Biochemist: The target is a hemerythrin-like domain-containing protein from the Terrabacteria group.

Target sequence: MTQRKVSPGAPGEHLVRELAWVHGMVRQDLRTVQALAARVASGATSAHITTTIRSLQTRGPLWQLRANCLQYCQFVHQHHGSESAMLFPALRRADPSLGRTVDRLESDHKKVAVLLDTVEDLTKALGDGQNAGTRRRLVDALTDLGTHLLEHLDFEEKSINPTLRKWRKWPWQ

Starting minibinder: MKEDEEEFLAFFLLFDRMYFIAMRRLIDEIQKNGPNISVDDLVKLMKKVREEVIKIMIEKAKKEKRRRR

Computed backbone of the complex, before any changes:
């Protein structure tokens, strides 16, 4: 009971942790889908026609890659949508000096959305099985997504966490 | 702003956590013990689960608002 009274920092540290939890999932699952894509691409040899057909079944590596990629893209779209609808307007209202920062964050979201759509399209195209070019393009698309998304997350946290620490709760709550 | 939208948005990041956990568990369970299902059919199921989570959160938000009053 009394451990709850030990607060190590500013009143909004729990808000920083809530955002970091979601961003941690975004970072971790990116690594997972990148690793799956690399494995599928490295295992695609001319001798895998029968194996490729079986890998479309639920427990196969192609199914795992496609399912995880589609869920990942949907999750990031959802999370960015929530931020644009609620967090970014609140940041502008609470701290007008963050206006250009929020402009950059919104621009980042648009760039990431295009990259997510590219990953989704390539993931759906894998359903035809034998296209080694599509597998390599998906690996490259996930790399491009990772570069921009990870930089965006780092910038967002660095730029807004000081403001979040001042809030006792999300301002719309 | 519509009341249902306002109630849903009151749970910022909670939906993200619930949605992530639900989707992760769904995919893991199907992969381990579920039927053979196409990715297309999985996507349809994911949409249904998302809609159900949203409904549950909106109803929960409405109940919490009434208690605060």
């Amino acid at each position: 009971m009394t451990q709850r009274k030990v607060s190590p920092g500013a009143p909004g540290e729990h808000l920083v942790r809530e955002l970091a939890w979601v961003h941690g999932m975004v970072r971790q699952d990116l690594r997972t889908v990148q690793a799956l894509a690399a494995r599928v691409a490295s295992g695609a040899t001319s001798a895998h026609i029968t194996t490729t057909i079986r890998s479309l079944q639920t427990r196969g590596p192609l199914w795992q890659l496609r399912a995880n990629c589609l869920q990942y893209c949907q999750f990031v779209h959802q999370h960015h949508g929530s931020e644009s609808a609620m967090l970014f307007p609140a940041l502008r209202r609470a701290d007008p000096s963050l206006g250009r920062t929020v402009d950059r964050l919104e621009s980042d979201h648009k760039k990431v959305a295009v990259l997510l759509d590219t990953v989704e399209d390539l993931t759906k195209a894998l359903g035809d099985g034998q296209n080694a070019g599509t597998r390599r393009r998906l690996v490259d698309a996930l790399t491009d997504l990772g570069t921009h998304l990870l930089e965006h997350l780092d910038f967002e946290e660095k730029s807004i966490n000081p403001t979040l620490r001042k809030w006792r709760k999300w301002p719309w709550q | 702003m519509k009341e249902d939208e306002e109630e849903f948005l009151a749970f910022f990041l909670l939906f993200d956590r619930m949605y992530f956990i639900a989707m992760r568990r769904l995919i893991d369970e199907i992969q381990k013990n579920g039927p053979n299902i196409s990715v297309d059919d999985l996507v349809k199921l994911m949409k249904k689960v998302r809609e159900e989570v949203i409904k549950i959160m909106i109803e929960k938000a409405k109940k919490e608002k009434r208690r605060r009053r």

All structures and binding outcomes here are computed, not measured.

Suppose the binder gets L9->I, D16->P and N36->T. L9 touches target M86, D16 meets target V22 and hydrogen-bonds to H79, and N36 grazes the target around T58. What happens?

Structural biologist: Binding would likely weaken greatly, and no reliable complex emerges. Proline may disrupt the binder's first helix, though its effect isn't isolated.

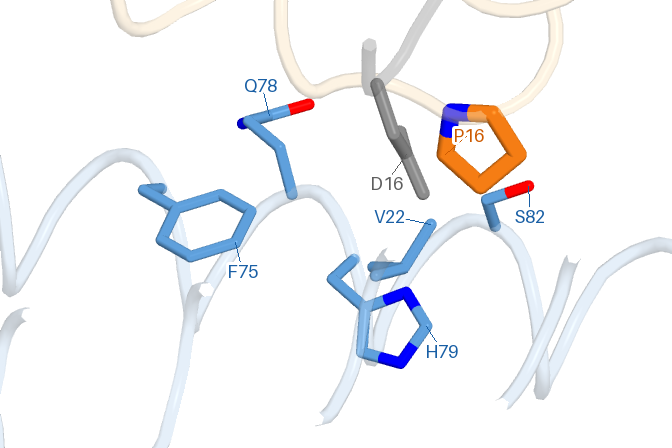
D16->P, with the old side chain gray, the new orange, and target residues including V22 and H79 blue. Only one of the repeated predictions is pictured each time, with dashes for its possible hydrogen bonds; a bond that most other predictions lack is treated as absent in the text.

Biochemist: Characterise E6->L, F12->M, L13->F and R50->Q on the starting design. E6 has no steady partner. On the target, F12 touches residues including M86 and W170, L13 meets E18, L19 and W170, and R50 hydrogen-bonds to Q78.

Structural biologist: Improved predicted binding, making this the running best. The pose shifts: L6 reaches target P11, L15 and W167, F13 adds target L15, H79 and E83, M12 keeps target M86, and Q50 hydrogen-bonds to target Q74. Covering the nonpolar patch around L15 plausibly helps.

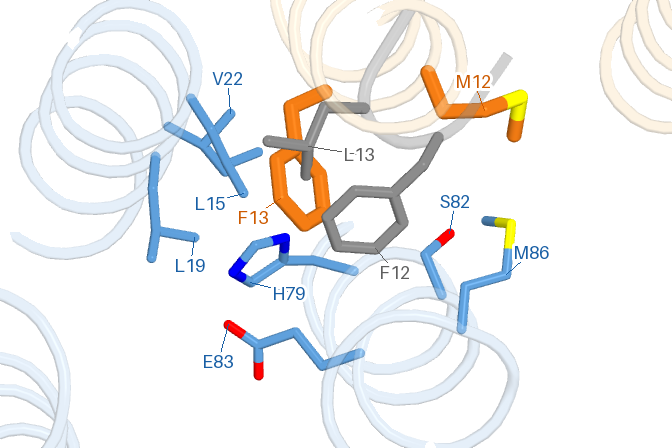
L13->F and F12->M near target L15, L19, H79 and M86.

Biochemist: Is the effect of K32->E, S38->N and D40->V positive, negative or null? K32 has a backbone hydrogen bond with target R59, while S38 and D40 skim target W63 and K124, respectively.

Structural biologist: Essentially null in the prediction, so they aren't kept. V40 rests against target K124, while E32 and N38 lack steady partners. These contacts seem peripheral.

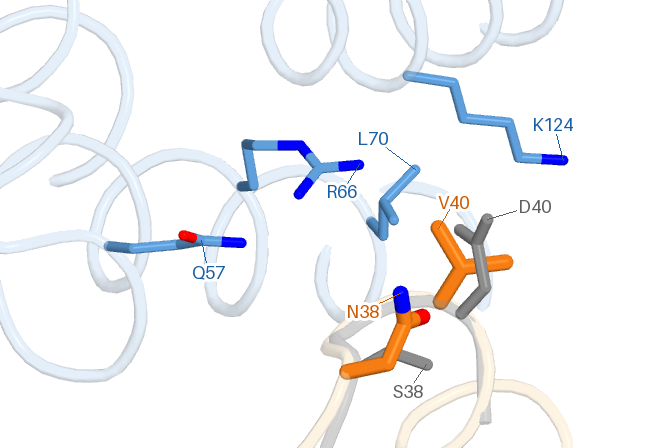
D40->V and S38->N with target R66, L70 and K124.

Biochemist: Do D16->N, I21->V and N33->S make a weaker binder? D16 now only brushes the target around H79, I21 touches target M25, and N33 grazes target R59.

Structural biologist: Yes, weaker as modelled. N16 hydrogen-bonds to target S82 and V21 adds target W21, but binder R24 loses its hydrogen bond to target N68, which may outweigh those gains.

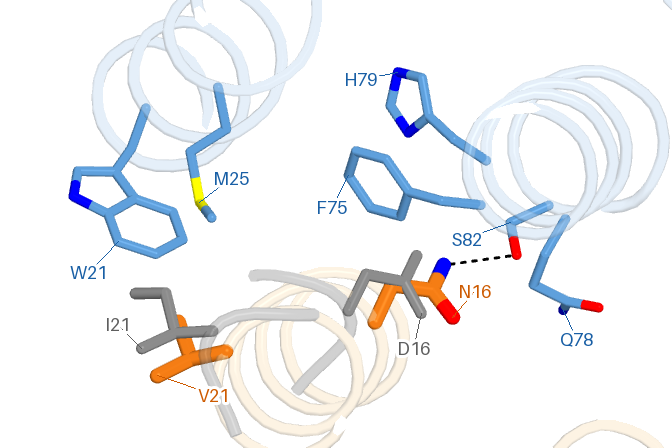
D16->N and I21->V beside target W21, M25 and S82.

Biochemist: Which way does affinity move with E3->K, F20->Y and V39->D? E3 has no stable contact, F20 lies against target M25, D29, Q71 and F75, and V39 against target W63, R66 and A67.

Structural biologist: Upward, by prediction, and this becomes the running best. Y20 hydrogen-bonds to target D29, D39 forms a salt bridge with target R66, and K3 touches target P171. Matching polar partners while keeping aromatic packing probably helps, though no single edit can be credited.

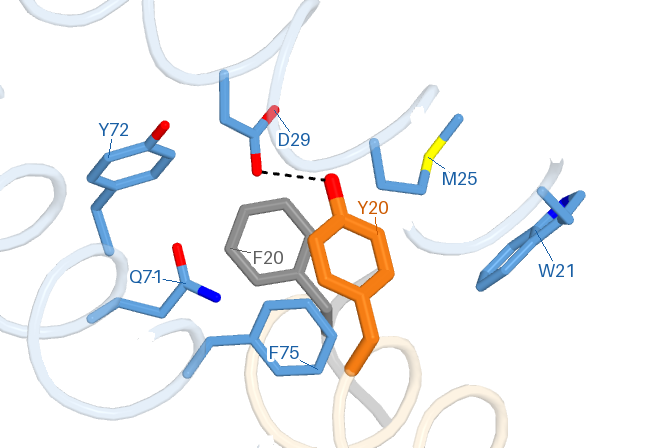
F20->Y among target W21, M25, D29 and F75.

Biochemist: Suppose M1->Y, E5->Q and R17->I are introduced. M1 touches target A90 and W167, while E5 and R17 form salt bridges with target R93 and E18. What follows?

Structural biologist: Binding would probably weaken. Y1 and Q5 disengage, and I17 keeps only target W21. Losing the charge pairs is a likely cost.

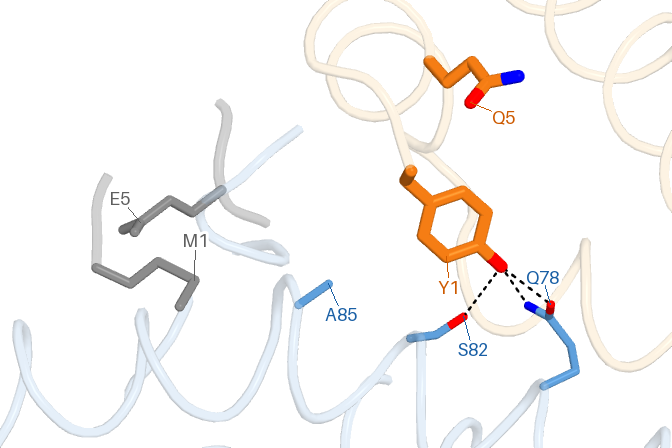
M1->Y and E5->Q near target Q78, S82 and A85, with the old binder overlaid on the new pose.

Biochemist: Characterise L6->M, F13->Y, I27->T and M46->I. L6 and F13 flank target L15, I27 touches target W63, A67 and Q71, and M46 meets target L70, Q71 and Q74.

Structural biologist: Severely impaired predicted binding, with no dependable placement to explain it. Hydroxyls at binder positions 13 and 27 might be costly to bury.

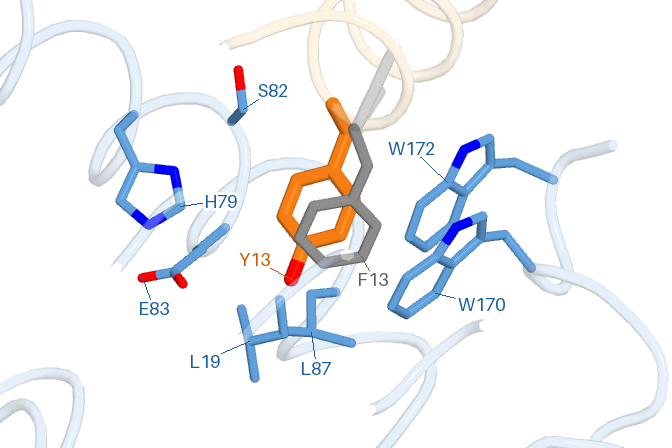
F13->Y with target L19, H79, E83 and W170.

Biochemist: Are L6->E, F13->L and D39->A positive, negative or null? L6 and F13 cover that same patch, and D39 pairs with target R66.

Structural biologist: Negative, as computed. E6 merely grazes target W172, L13 lacks the contact with target L19, and A39 touches target K124 but cannot form a salt bridge. Lost packing and charge pairing could both contribute.

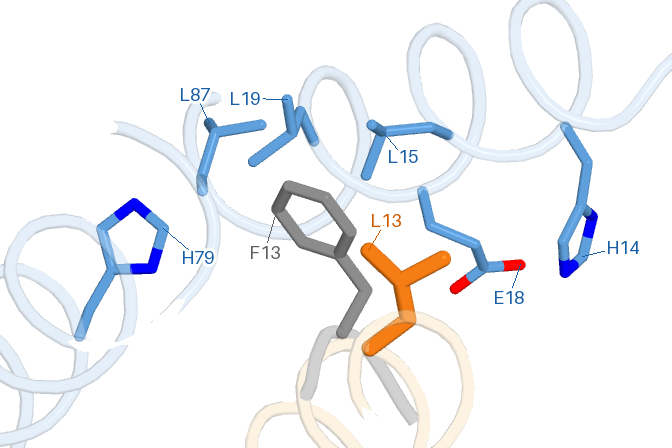
F13->L beside target L15, E18 and L19.

Biochemist: Would Y20->L, L42->I and R68->N weaken binding? Y20 hydrogen-bonds to target D29, L42 touches target A67, and R68 skims target W172.

Structural biologist: Yes, the predicted loss is large. L20 retains target W21, M25 and F75 but loses D29, I42 adds target W63, and N68 has no steady partner. Leucine's lack of a ring and hydroxyl may matter.

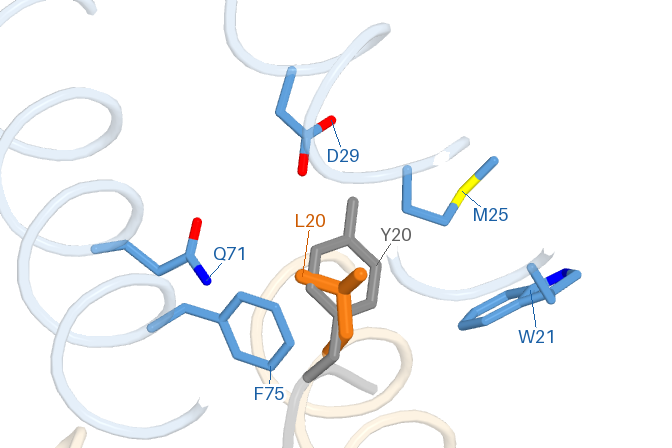
Y20->L among target W21, M25, D29 and F75.

Biochemist: Where does affinity go with E7->T, F13->A, F15->Y and Q31->A? On the target, E7 touches P171; F13 meets L15, E18 and L19; F15 meets Q78; and Q31 meets W63 and Q64.

Structural biologist: Downward, in the prediction. T7 disengages, Y15 retains target Q78, A13 keeps only target E18, and A31 only target W63. The alanines probably leave too much surface uncovered.

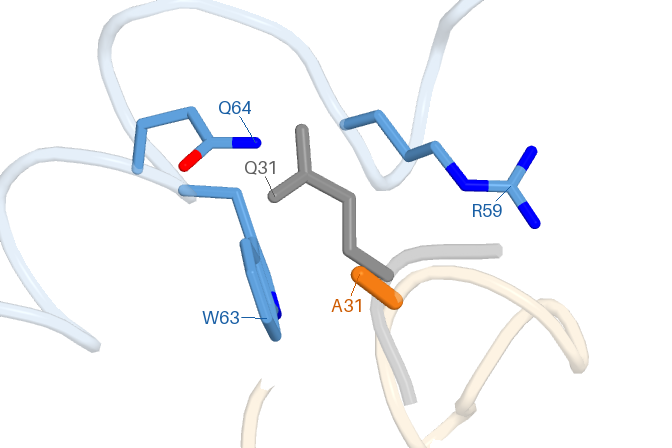
Q31->A near target R59, W63 and Q64.

Biochemist: Suppose a variant carries M1->F, L6->Q and Q31->I. M1 and L6 share target W167, and Q31 lies against target W63 and Q64. What happens to binding?

Structural biologist: Little change is expected, so the running best stands. F1 contacts target A90, L91, A94 and L164, Q6 hydrogen-bonds to target W167, and I31 meets target Q64 and A67. These may offset the lost leucine packing.

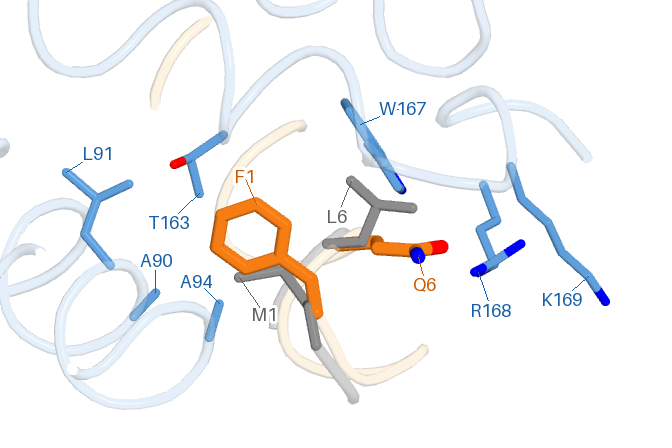
M1->F and L6->Q with target A90, L91, A94 and W167.

Biochemist: Characterise K3->A, E5->D, Y20->L and Q31->M. Their present target partners include P171, R93, D29 and W63, respectively.

Structural biologist: Impaired binding, as modelled. A3, D5 and M31 keep those partners, but L20 again loses target D29, and binder R24 loses hydrogen bonds to target N68 and Q71. That suggests tyrosine matters, without isolating it.

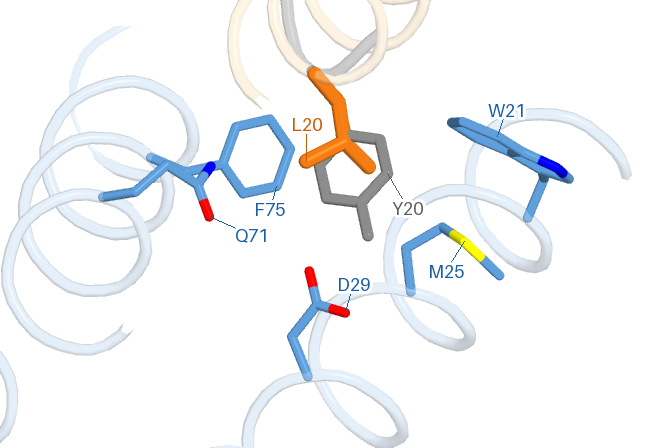
Y20->L beside target D29, Q71 and F75.

Biochemist: Positive, negative or null for F15->K, I27->K, P35->R and Q50->S? F15 touches target Q78, which Q50 grazes. I27 sits against target W63, A67 and Q71, and P35 has a backbone hydrogen bond with target R59.

Structural biologist: Strongly negative by prediction, leaving the binding arrangement uncertain. Burying lysine's charge beside target W63 is one possible cause.

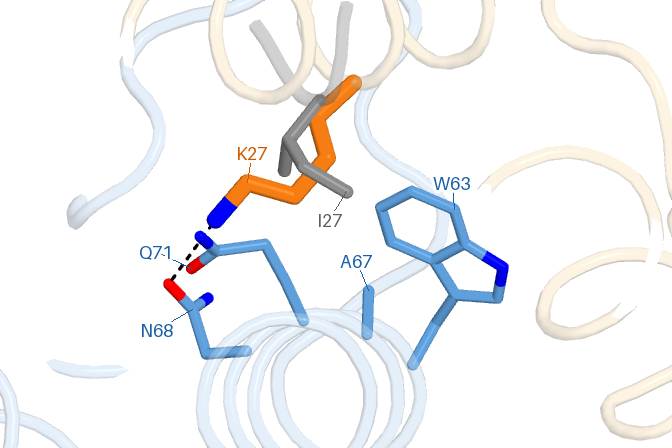
I27->K near target W63, A67 and Q71.

Biochemist: Is the binder weaker with E5->H, L9->F and I30->L? E5 pairs with target R93, L9 nestles among target L15, M86, L87 and W167, and I30 contacts target R59 and W63.

Structural biologist: Yes, it's predicted to be weaker. H5 loses the salt bridge, F9 shifts toward target A85 and W172, and L30 keeps only target W63. Binder M1, K3 and L6 also lose contacts, so the bulkier ring may displace that end of the helix.

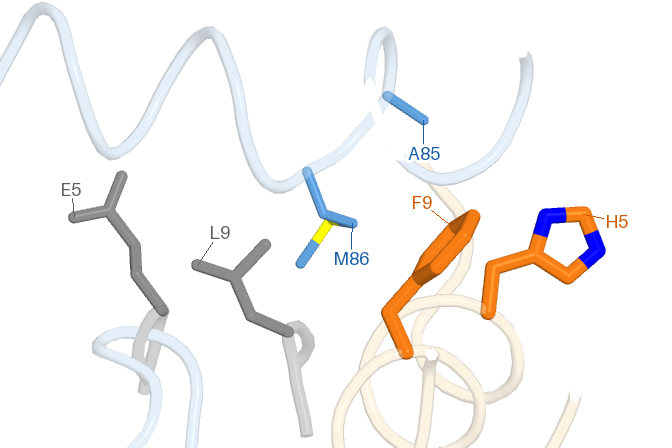
L9->F and E5->H near target A85 and M86, with the old binder overlaid on the new pose.

Biochemist: Which direction does affinity take with M1->F, K3->L and Y20->N? M1 touches target A90 and W167, K3 meets target P171, and Y20 spans target W21, M25, D29 and F75.

Structural biologist: Sharply downward, as computed, with no trustworthy pose. M1->F appears in an earlier neutral variant, so suspicion falls more on N20, probably too small and polar to replace the ring.

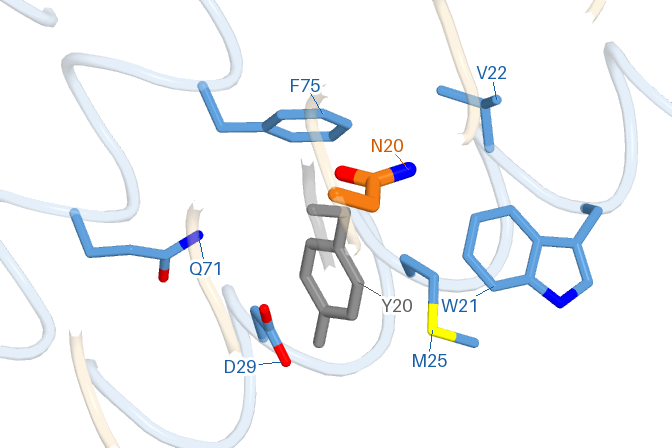
Y20->N among target W21, M25, D29 and F75, with the variant overlaid on the earlier pose.

Biochemist: What would E5->R, L9->H, D40->E and R68->Y do? E5 and D40 form salt bridges with target R93 and K124, L9 occupies its nonpolar site, and R68 brushes target W172.

Structural biologist: Binding would likely fall greatly. H9 keeps only target M86, and the other edited residues lack steady contacts. R5 may repel target R93, while histidine probably suits leucine's site poorly.

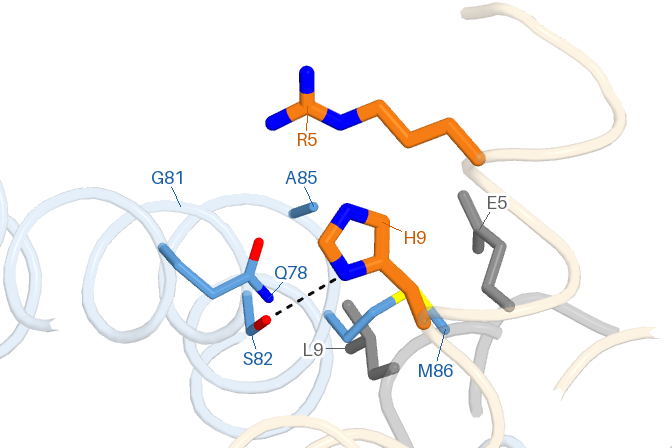
L9->H and E5->R near target S82, A85 and M86, with the old binder overlaid on the new pose.

Biochemist: Which design is best overall?

Structural biologist: The one carrying E3->K, E6->L, F12->M, L13->F, F20->Y, V39->D and R50->Q. It has a confidently modelled interface and is predicted to bind far better than the start.

Its sequence: MKKDELEFLAFMFLFDRMYYIAMRRLIDEIQKNGPNISDDDLVKLMKKVQEEVIKIMIEKAKKEKRRRR

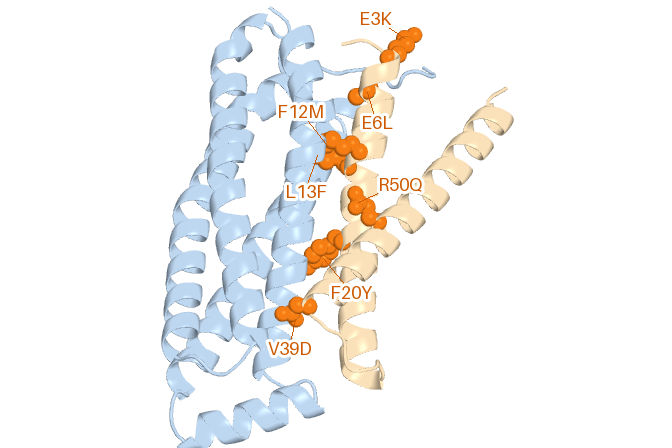
The whole final complex, with the target pale blue, the binder pale orange, and side chains differing from the start as orange spheres.

Biochemist: What does this target want from a binder?

Structural biologist: With edits always grouped, individual preferences are inferences. The predictions favor a largely nonpolar face on the first helix: L6, L9 and F13 around target L15, M12 against target M86, and I27 against target W63. At position 20 they favor tyrosine, whose ring packs while its hydroxyl can reach target D29.

Around that face, they favor acidic residues at binder positions 5 and 39, opposite target R93 and R66. They also favor keeping binder D16, R17 and R24 for polar interactions with target H79, E18 and N68.

They disfavor proline within the first helix, smaller side chains at 13 or 20, rings at 9, polar residues at 27, and loss of the negative charge at 5.